# Side-chain preferences at the interface with a CpXC protein

The target is a CpXC domain-containing protein from Dubosiella newyorkensis, possibly a single domain of it. Its site combines strand residues around M44–I53 and E128–K153 with helical residues around I32–N39 and V111–L119.

Target sequence: MKARMFEIECPSCHETFFLMRDTYYVKGMDPIAEERLLNGSYFMHRCRKCDTIFTIYHPLLFRSPKKFNLIMSKKKQIETLDENEKQFVVNDPKDFIRLFRILVYEADLNVVDRLEKYLSNHGERLVEFESFDQEQGLFWFYVDHRLMAVRTKE

The starting design is a 76-residue minibinder with a strand and two helices.

Starting sequence: WIIEFFFFNFGKFEKFLKLLKKKKKDNDDDDDDDFLFKVMKKLRKIVKKQKKKLMKNILYNPGGGNFSPWGSSDDD

The two are predicted to dock like this:
């Protein structure tokens, strides 16, 4: 099943319309979709009536063979396709984008979690993980609208 | 959200708003996903250039120790 039709409603003007969206990807098969996921635009949509930009939700499976499955779903039970692929389930587009970046850049999730909490300073700062540079051991974040690199010793 | 974050850091917000409003005429095939993708792709290139700038400054500062975003004193 490649593409499905979804009915969505603009949160500002309440206009409803239909979008055709793919719900399944395998790494390497759609480089444009992968770039949209990495840059954060994949779930963004512009209302054609009022120009409000908002986030859409739809189910999605991104599979990286022999590495992981990243799943957007509101269901609690998801069948496993391959025991050798770690399964990650989220129910929010922002969490999907965040985890996609972590998995694709092969950053340590626990380290990213700790750095986000540390950089947020008890929620006083806005923190967003941007990327991880494996060669230099550098984690890149946006912290209160500023690009910042953090290095950890390993 | 992420678009506003990038524009406040890297460019003129008015130029970004102009790109968002470029399709106010609803008489052609409006591919809003393509538009946002192209805008975000351009912002990603700006971020990549800024990363290179930050790395050059840090790499040429041998007396300050290793790169540290906190500017922390080396207190142990």
């Amino acid at each position: 099943m490649k593409a499905r039709m979804f009915e969505i409603e603009c949160p500002s003007c309440h206009e409803t319309f239909f979008l055709m969206r793919d719900t399944y990807y395998v790494k390497g098969m759609d480089p444009i979709a992968e770039e949209r996921l990495l840059n954060g635009s994949y779930f963004m949509h512009r209302c054609r009536k009022c120009d409000t930009i908002f986030t859409i939700y739809h189910p999605l499976l991104f599979r990286s063979p022999k590495k992981f499955n990243l799943i957007m779903s509101k269901k609690k039970q998801i069948e496993t396709l391959d025991e050798n692929e770690k399964q990650f389930v989220v129910n929010d587009p922002k969490d999907f984008i965040r985890l996609f970046r972590i998995l694709v850049y092969e950053a340590d999730l626990n380290v990213v979690d700790r750095l986000e909490k540390y950089l947020s300073n008890h929620g006083e700062r806005l923190v967003e993980f941007e990327s991880f540079d494996q060669e230099q051991g550098l984690f890149w974040f946006y912290v209160d609208h500023r690009l910042m690199a953090v290095r950890t010793k390993e | 959200w992420i678009i506003e974050f990038f524009f406040f850091n890297f460019g003129k917000f008015e130029k970004f708003l102009k790109l968002l409003k470029k399709k106010k005429k609803d008489n052609d095939d409006d591919d809003d996903d393509d538009f946002l993708f192209k805008v975000m792709k351009k912002l990603r290139k700006i971020v990549k250039k800024q990363k290179k700038k930050l790395m050059k400054n840090i790499l040429y500062n041998p007396g300050g120790g290793n790169f540290s975003p906190w500017g922390s004193s080396d207190d142990d």

All structures and outcomes here are computed predictions, and none is a laboratory measurement. Each mutant is made from, and compared with, the best design so far, called the baseline. Mutations always belong to the binder, and target residues are identified as such.

## The binder's strand and second helix

If F8S and D74E were made, binding would probably be much the same. Neither original residue has a steady contact. S8 only grazes target H145 and loop residue E74 stays free, so little seems to depend on either position in this pose.

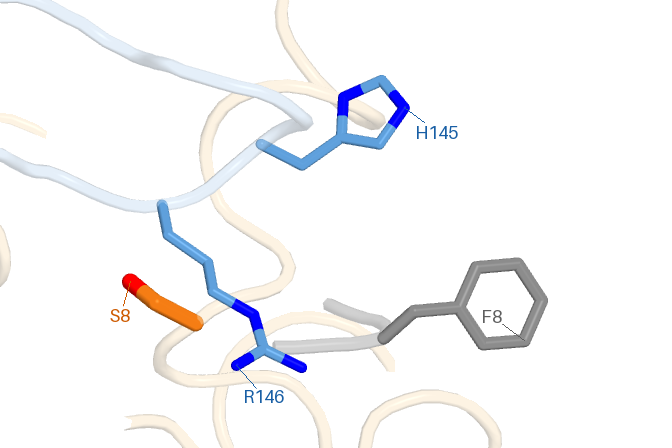
F8S near target H145 and R146, with the old side chain gray, the new one orange and target residues blue. Dashes in these pictures mark polar contacts in a single prediction; the text counts only contacts that most of the models share.

Under K51Q with M55N, interaction with the target is predicted to be disfavoured. In the second helix, K51 forms a salt bridge with target E130, hydrogen-bonds to S131 and lies against W140 and L147, while M55 covers target L138 and W140. The mutant cannot be placed reliably. Losing the charge, the hydrophobic cover or both could be responsible.

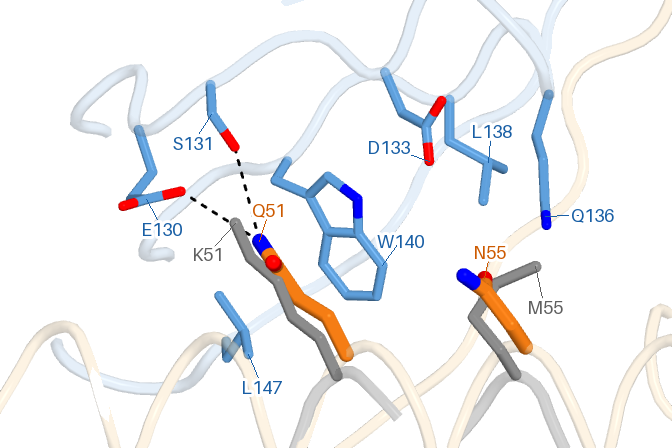
K51Q and M55N beside target E130, S131, L138 and W140.

Relative to the baseline, F7S, D32S and L54Y leave predicted affinity about level. Strand residue F7 has no steady partner to lose. S32 stays against target R46 and adds a hydrogen bond to its backbone, while the larger Y54 extends from target W140 to L138 and A149. The pose shifts, trading other contacts without net benefit.

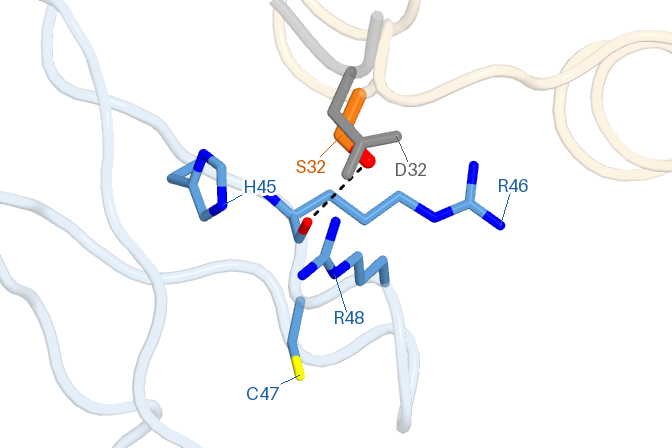
D32S beside target H45, R46 and R48.

## The first helix, the loops and the strand's edge

Were K24F and F67L introduced, binding would probably change little. The first helix loses the contact between K24 and target D51, and loop residue L67 only brushes target L138 and A149–R151. Both positions appear peripheral.

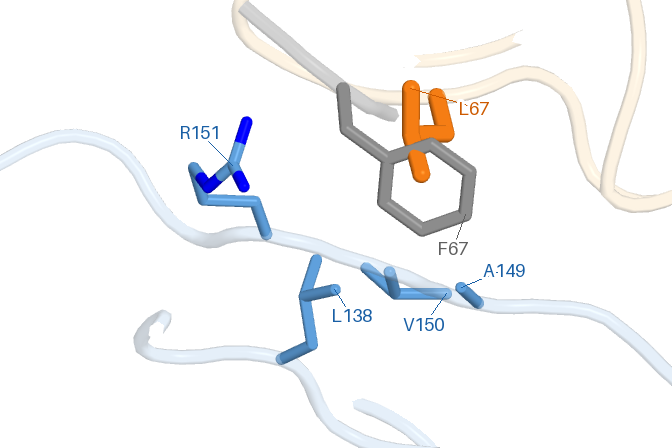
F67L near target L138 and A149–R151, with the old binder overlaid on the new pose.

With I3V and F35Y, the modelled interaction is essentially unaffected. The pose shifts, and strand position 3 exchanges target M44 for V150, one hydrophobic partner for another. Y35, like F35, scarcely reaches target R46.

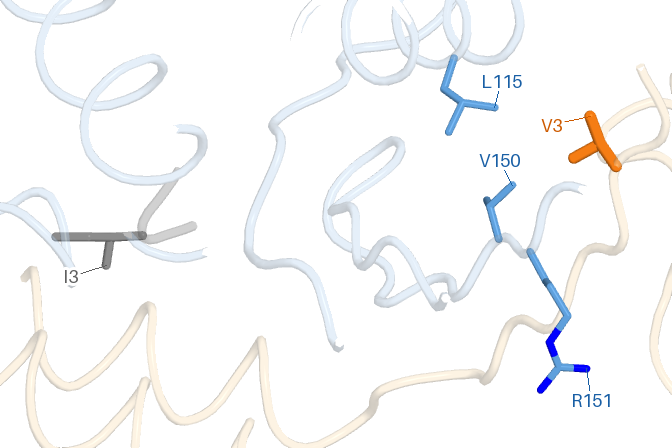
I3V near target L115 and V150, with the old binder overlaid on the new pose.

K21Q and K24S keep predicted affinity near baseline. In a shifted pose, Q21 settles against target I53, while S24 gives up target D51 and skims R46. Neither lysine of the first helix seems essential.

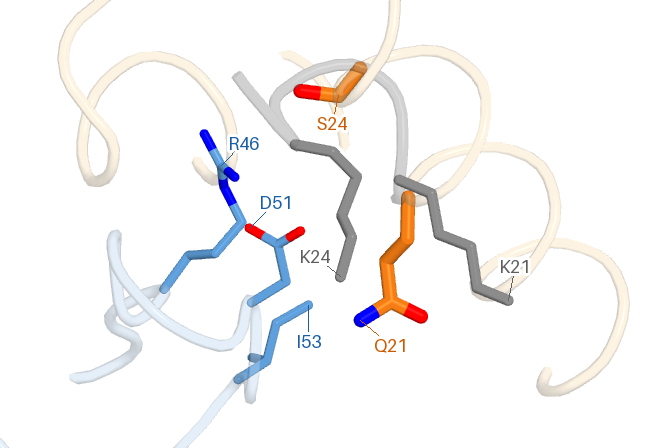
K21Q and K24S near target R46, D51 and I53, with the old binder overlaid on the new pose.

If I2A and K41L were made, binding would probably stay about where it is. L41 rests against target E35, as K41 does. The binder moves, so that A2 and E4 form backbone hydrogen bonds with target K153 and R151. This strand pairing comes with lost packing at I3 and F5, which may offset it.

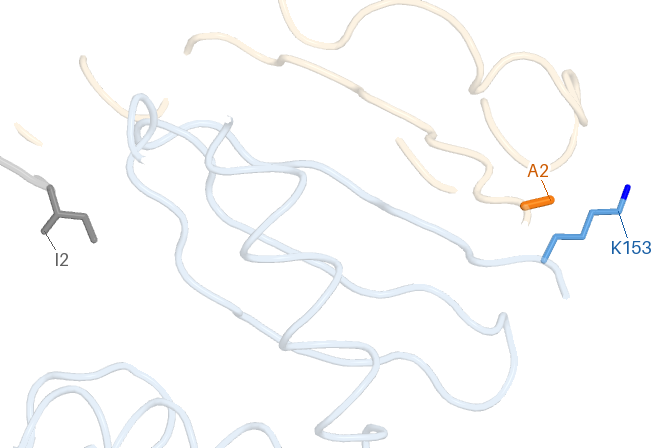
I2A beside target K153, with the old binder overlaid on the new pose.

## The helices and their charged partners

Under K12R with L20F, interaction with the target is predicted to be strongly favoured. K12, in the first helix, has no steady contact. R12 forms a salt bridge with target E128, lies against Y142 and hydrogen-bonds to H145, including backbone to backbone. Arginine's flat guanidinium group is well suited to combining charge pairing with aromatic packing. F20 retains target I53 but loses the backbone hydrogen bond from L20 to target R46. The pose also shifts, pairing I2 with target K153. The contacts point towards R12, although the mutations are not separated. Both enter the baseline.

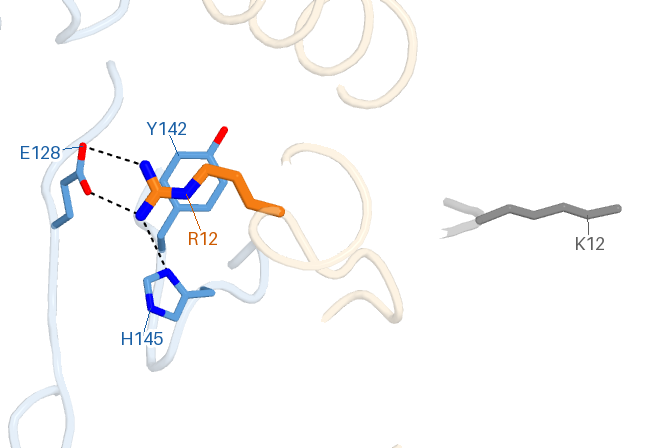
K12R beside target E128, Y142 and H145, with the old binder overlaid on the new pose.

Against this new baseline, F37N and M55Y sharply lower predicted affinity. F37 lies across target I32, E35 and R36, and M55 meets target Q136 and L138. No dependable pose remains. Small, polar asparagine may fail to cover the target helix, or rigid tyrosine may fit poorly where methionine can bend.

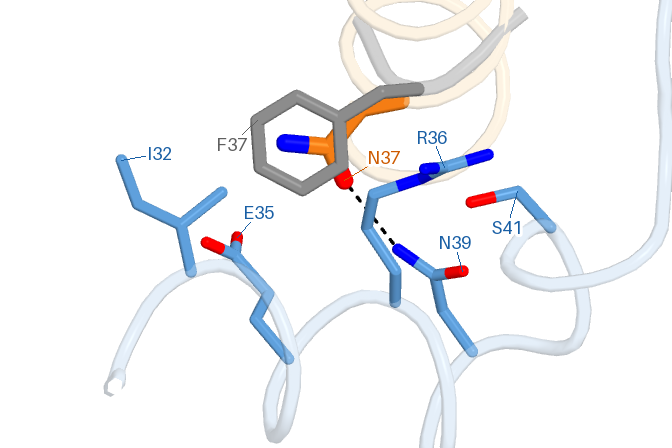
F37N beside target I32, E35 and R36.

If R12K and D32S were made, binding would probably be severely compromised. K12 keeps none of the arginine's contacts with target E128, Y142 and H145, and the shifted pose loses the pairing at I2. S32 leaves target R48 but hydrogen-bonds to H45 and the R46 backbone. Since D32S was tolerated in an earlier mutant, R12K is the likelier cause, suggesting that positive charge alone is insufficient at position 12.

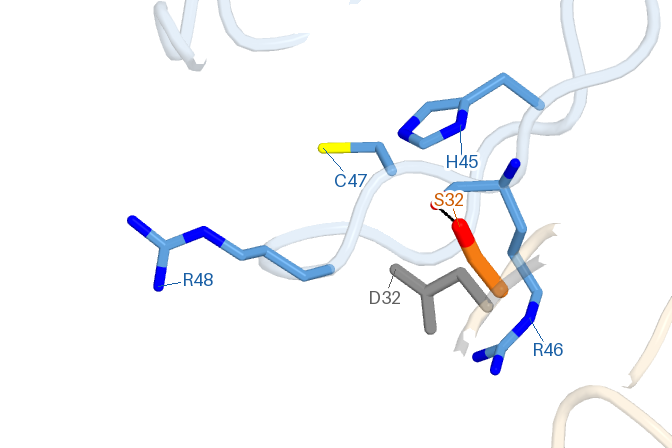
D32S beside target H45, R46 and R48.

## The binder's ends and the target's 149–153 stretch

With W1F and K41Y, the computed interaction is largely unaffected. At the N-terminus, the smaller ring keeps target T152 but releases R114. Y41 lies against target E35, as lysine and leucine do, so this contact seems undemanding.

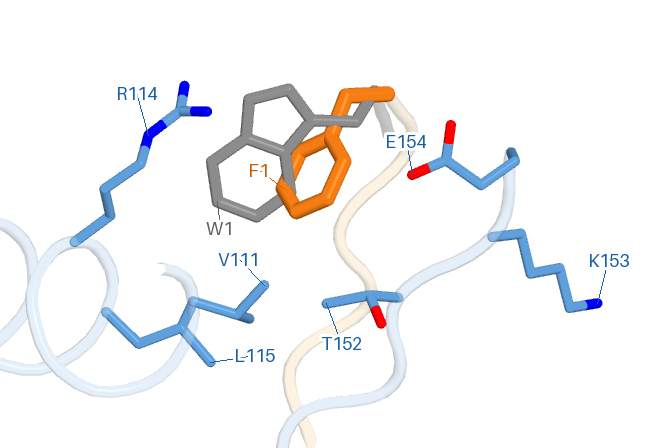
W1F near target R114, L115 and T152.

V47A and P69V lower predicted affinity from the baseline. In the second helix, V47 rests on target Y142, which the shorter alanine hardly reaches. Loop residue V69 gains target V150, but the pose shifts and W1 and I2 lose their hold. Reduced helix packing or a more flexible loop could each contribute.

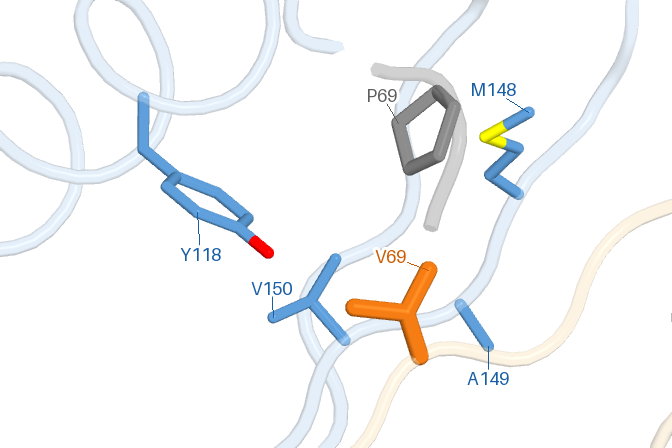
P69V near target M148 and V150, with the old binder overlaid on the new pose.

Were F6Q and D75Y introduced, binding would probably be greatly weakened. F6 lies against target A149 and pairs with its backbone, whereas D75 in the tail has no steady partner. The mutant's position is unresolved. Glutamine can make the same backbone bond, so loss of the ring's packing is a plausible cause, although Y75 cannot be excluded.

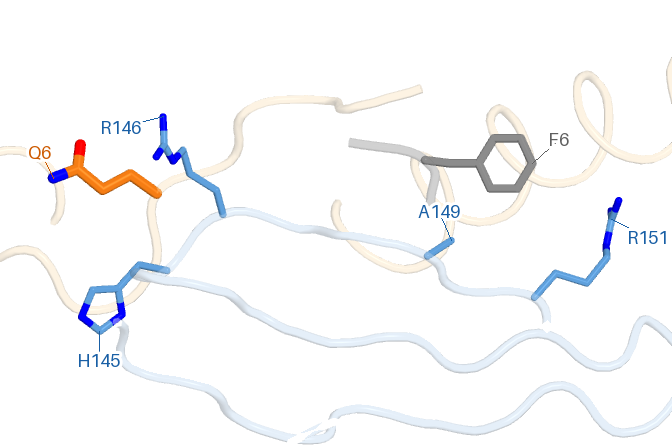
F6Q near target A149 and R151, with the mutant overlaid on the baseline pose.

Under W1E with L59Y, the predicted interaction is heavily disfavoured. W1 covers target R114 and T152, while L59, in the second helix, just reaches target Q136 and R151. The model yields no trustworthy arrangement. Glutamate removes a nonpolar surface and tyrosine adds bulk, but the old contacts do not settle which matters.

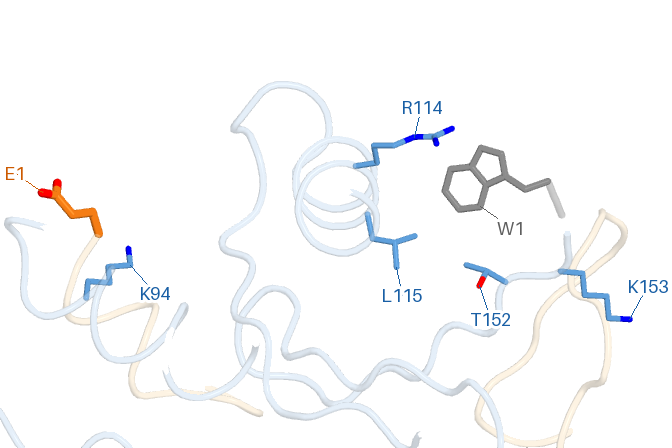
W1E near target R114 and T152, with the mutant overlaid on the baseline pose.

## The target's 44–53 stretch and the surface around L115

Compared with the baseline, F13E, D33S and L36M raise predicted affinity. E13 keeps the first helix against target H145, and M36 keeps leucine's contacts with target M44, H45, R46 and I53. S33 replaces a salt bridge to target R21 with a hydrogen bond, retains H45 and adds a backbone hydrogen bond to target R36. Nearby, binder D34 gains a salt bridge with target R36, while binder R44 loses one with target E35. The benefit may come from this rearranged polar network, but no mutation is isolated. All three are carried forward.

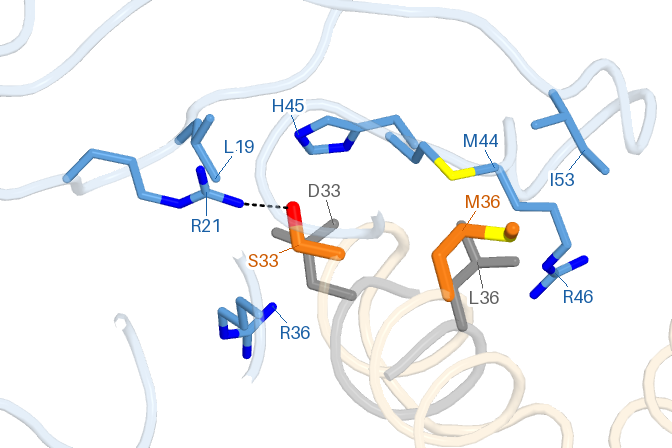
L36M and D33S among target R21, R36, M44, H45 and I53.

If F7H, K51F and P69F were made, binding would probably be badly compromised. In this baseline, F7 lies against target R146 and M148, P69 against target Y118 and L119, and K51 still engages target E130, S131 and W140. The mutant has no credible pose. Phenylalanine at 51, like glutamine earlier, cannot form the salt bridge, although the other mutations also disturb packed positions.

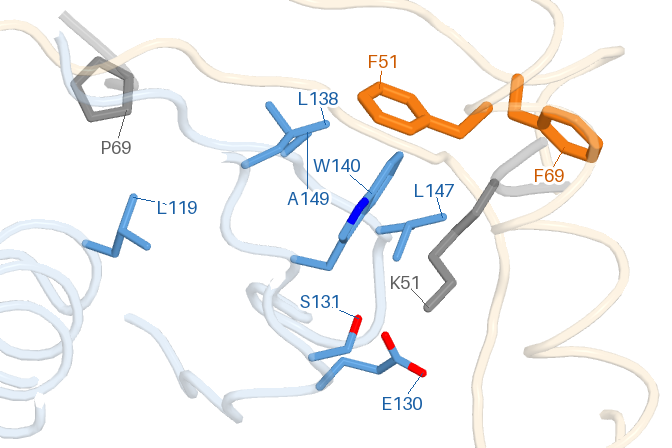
K51F and P69F near target L119, E130, S131 and W140, with the mutant overlaid on the baseline pose.

Under W1M with I3F, interaction with the target is expected to be favoured. M1 makes only glancing contacts where W1 covers target R114, L115, T152 and E154. However, F3 packs against target V111, L115, V150 and T152, a surface that I3 hardly reaches, and F5 gains target L115 and M148. The larger ring plausibly fills this hydrophobic patch, perhaps helped by a slimmer residue at position 1. Both mutations are kept.

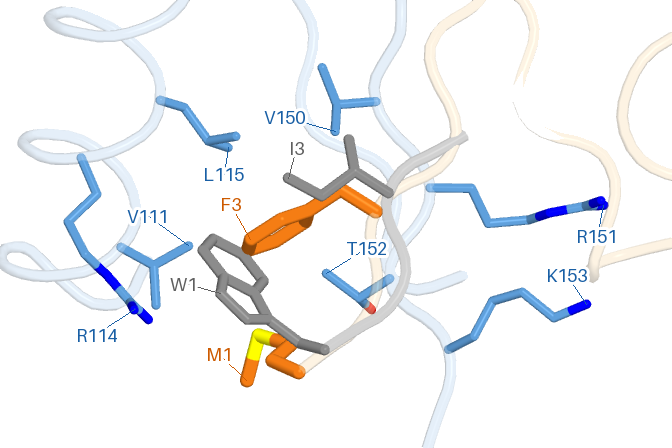
I3F and W1M beside target V111, L115, V150 and T152.

## What the target asks of a binder

The best design carries W1M, I3F, K12R, F13E, L20F, D33S and L36M. It is predicted to bind far better than the start, with a confidently modelled interface.

Final sequence: MIFEFFFFNFGREEKFLKLFKKKKKDNDDDDDSDFMFKVMKKLRKIVKKQKKKLMKNILYNPGGGNFSPWGSSDDD

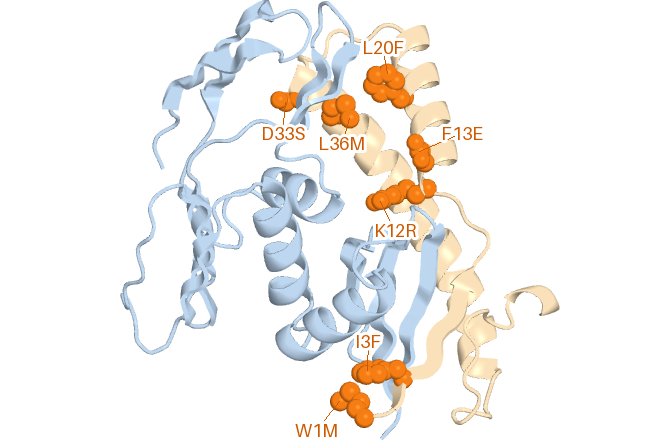
The final complex, with the target pale blue, the binder pale orange and side chains that differ from the start as orange spheres.

The predictions favor a binder strand whose backbone pairs with target L147, A149, R151 and K153, with aromatic side chains at positions 3, 5 and 6 covering the nonpolar surface around target L115, M148, A149 and V150. They favor arginine at 12 for target E128, Y142 and H145, and lysine at 51 for target E130, S131 and W140.

Along the helices, the preferred design places hydrophobic residues at 20 and 36 against target I53, phenylalanine at 37 over target I32–R36, valine at 47 on target Y142 and methionine at 55 beside target L138. Polar and acidic residues at 32–34 meet target R21, R36, R46 and R48. Position 41 appears permissive.

The predictions argue against lysine at 12, losing the charge at 51, polar replacements at 6 or 37, glutamate at 1, and replacing V47, M55 or P69. Because these mutations were all tested in combination, each individual warning remains an inference.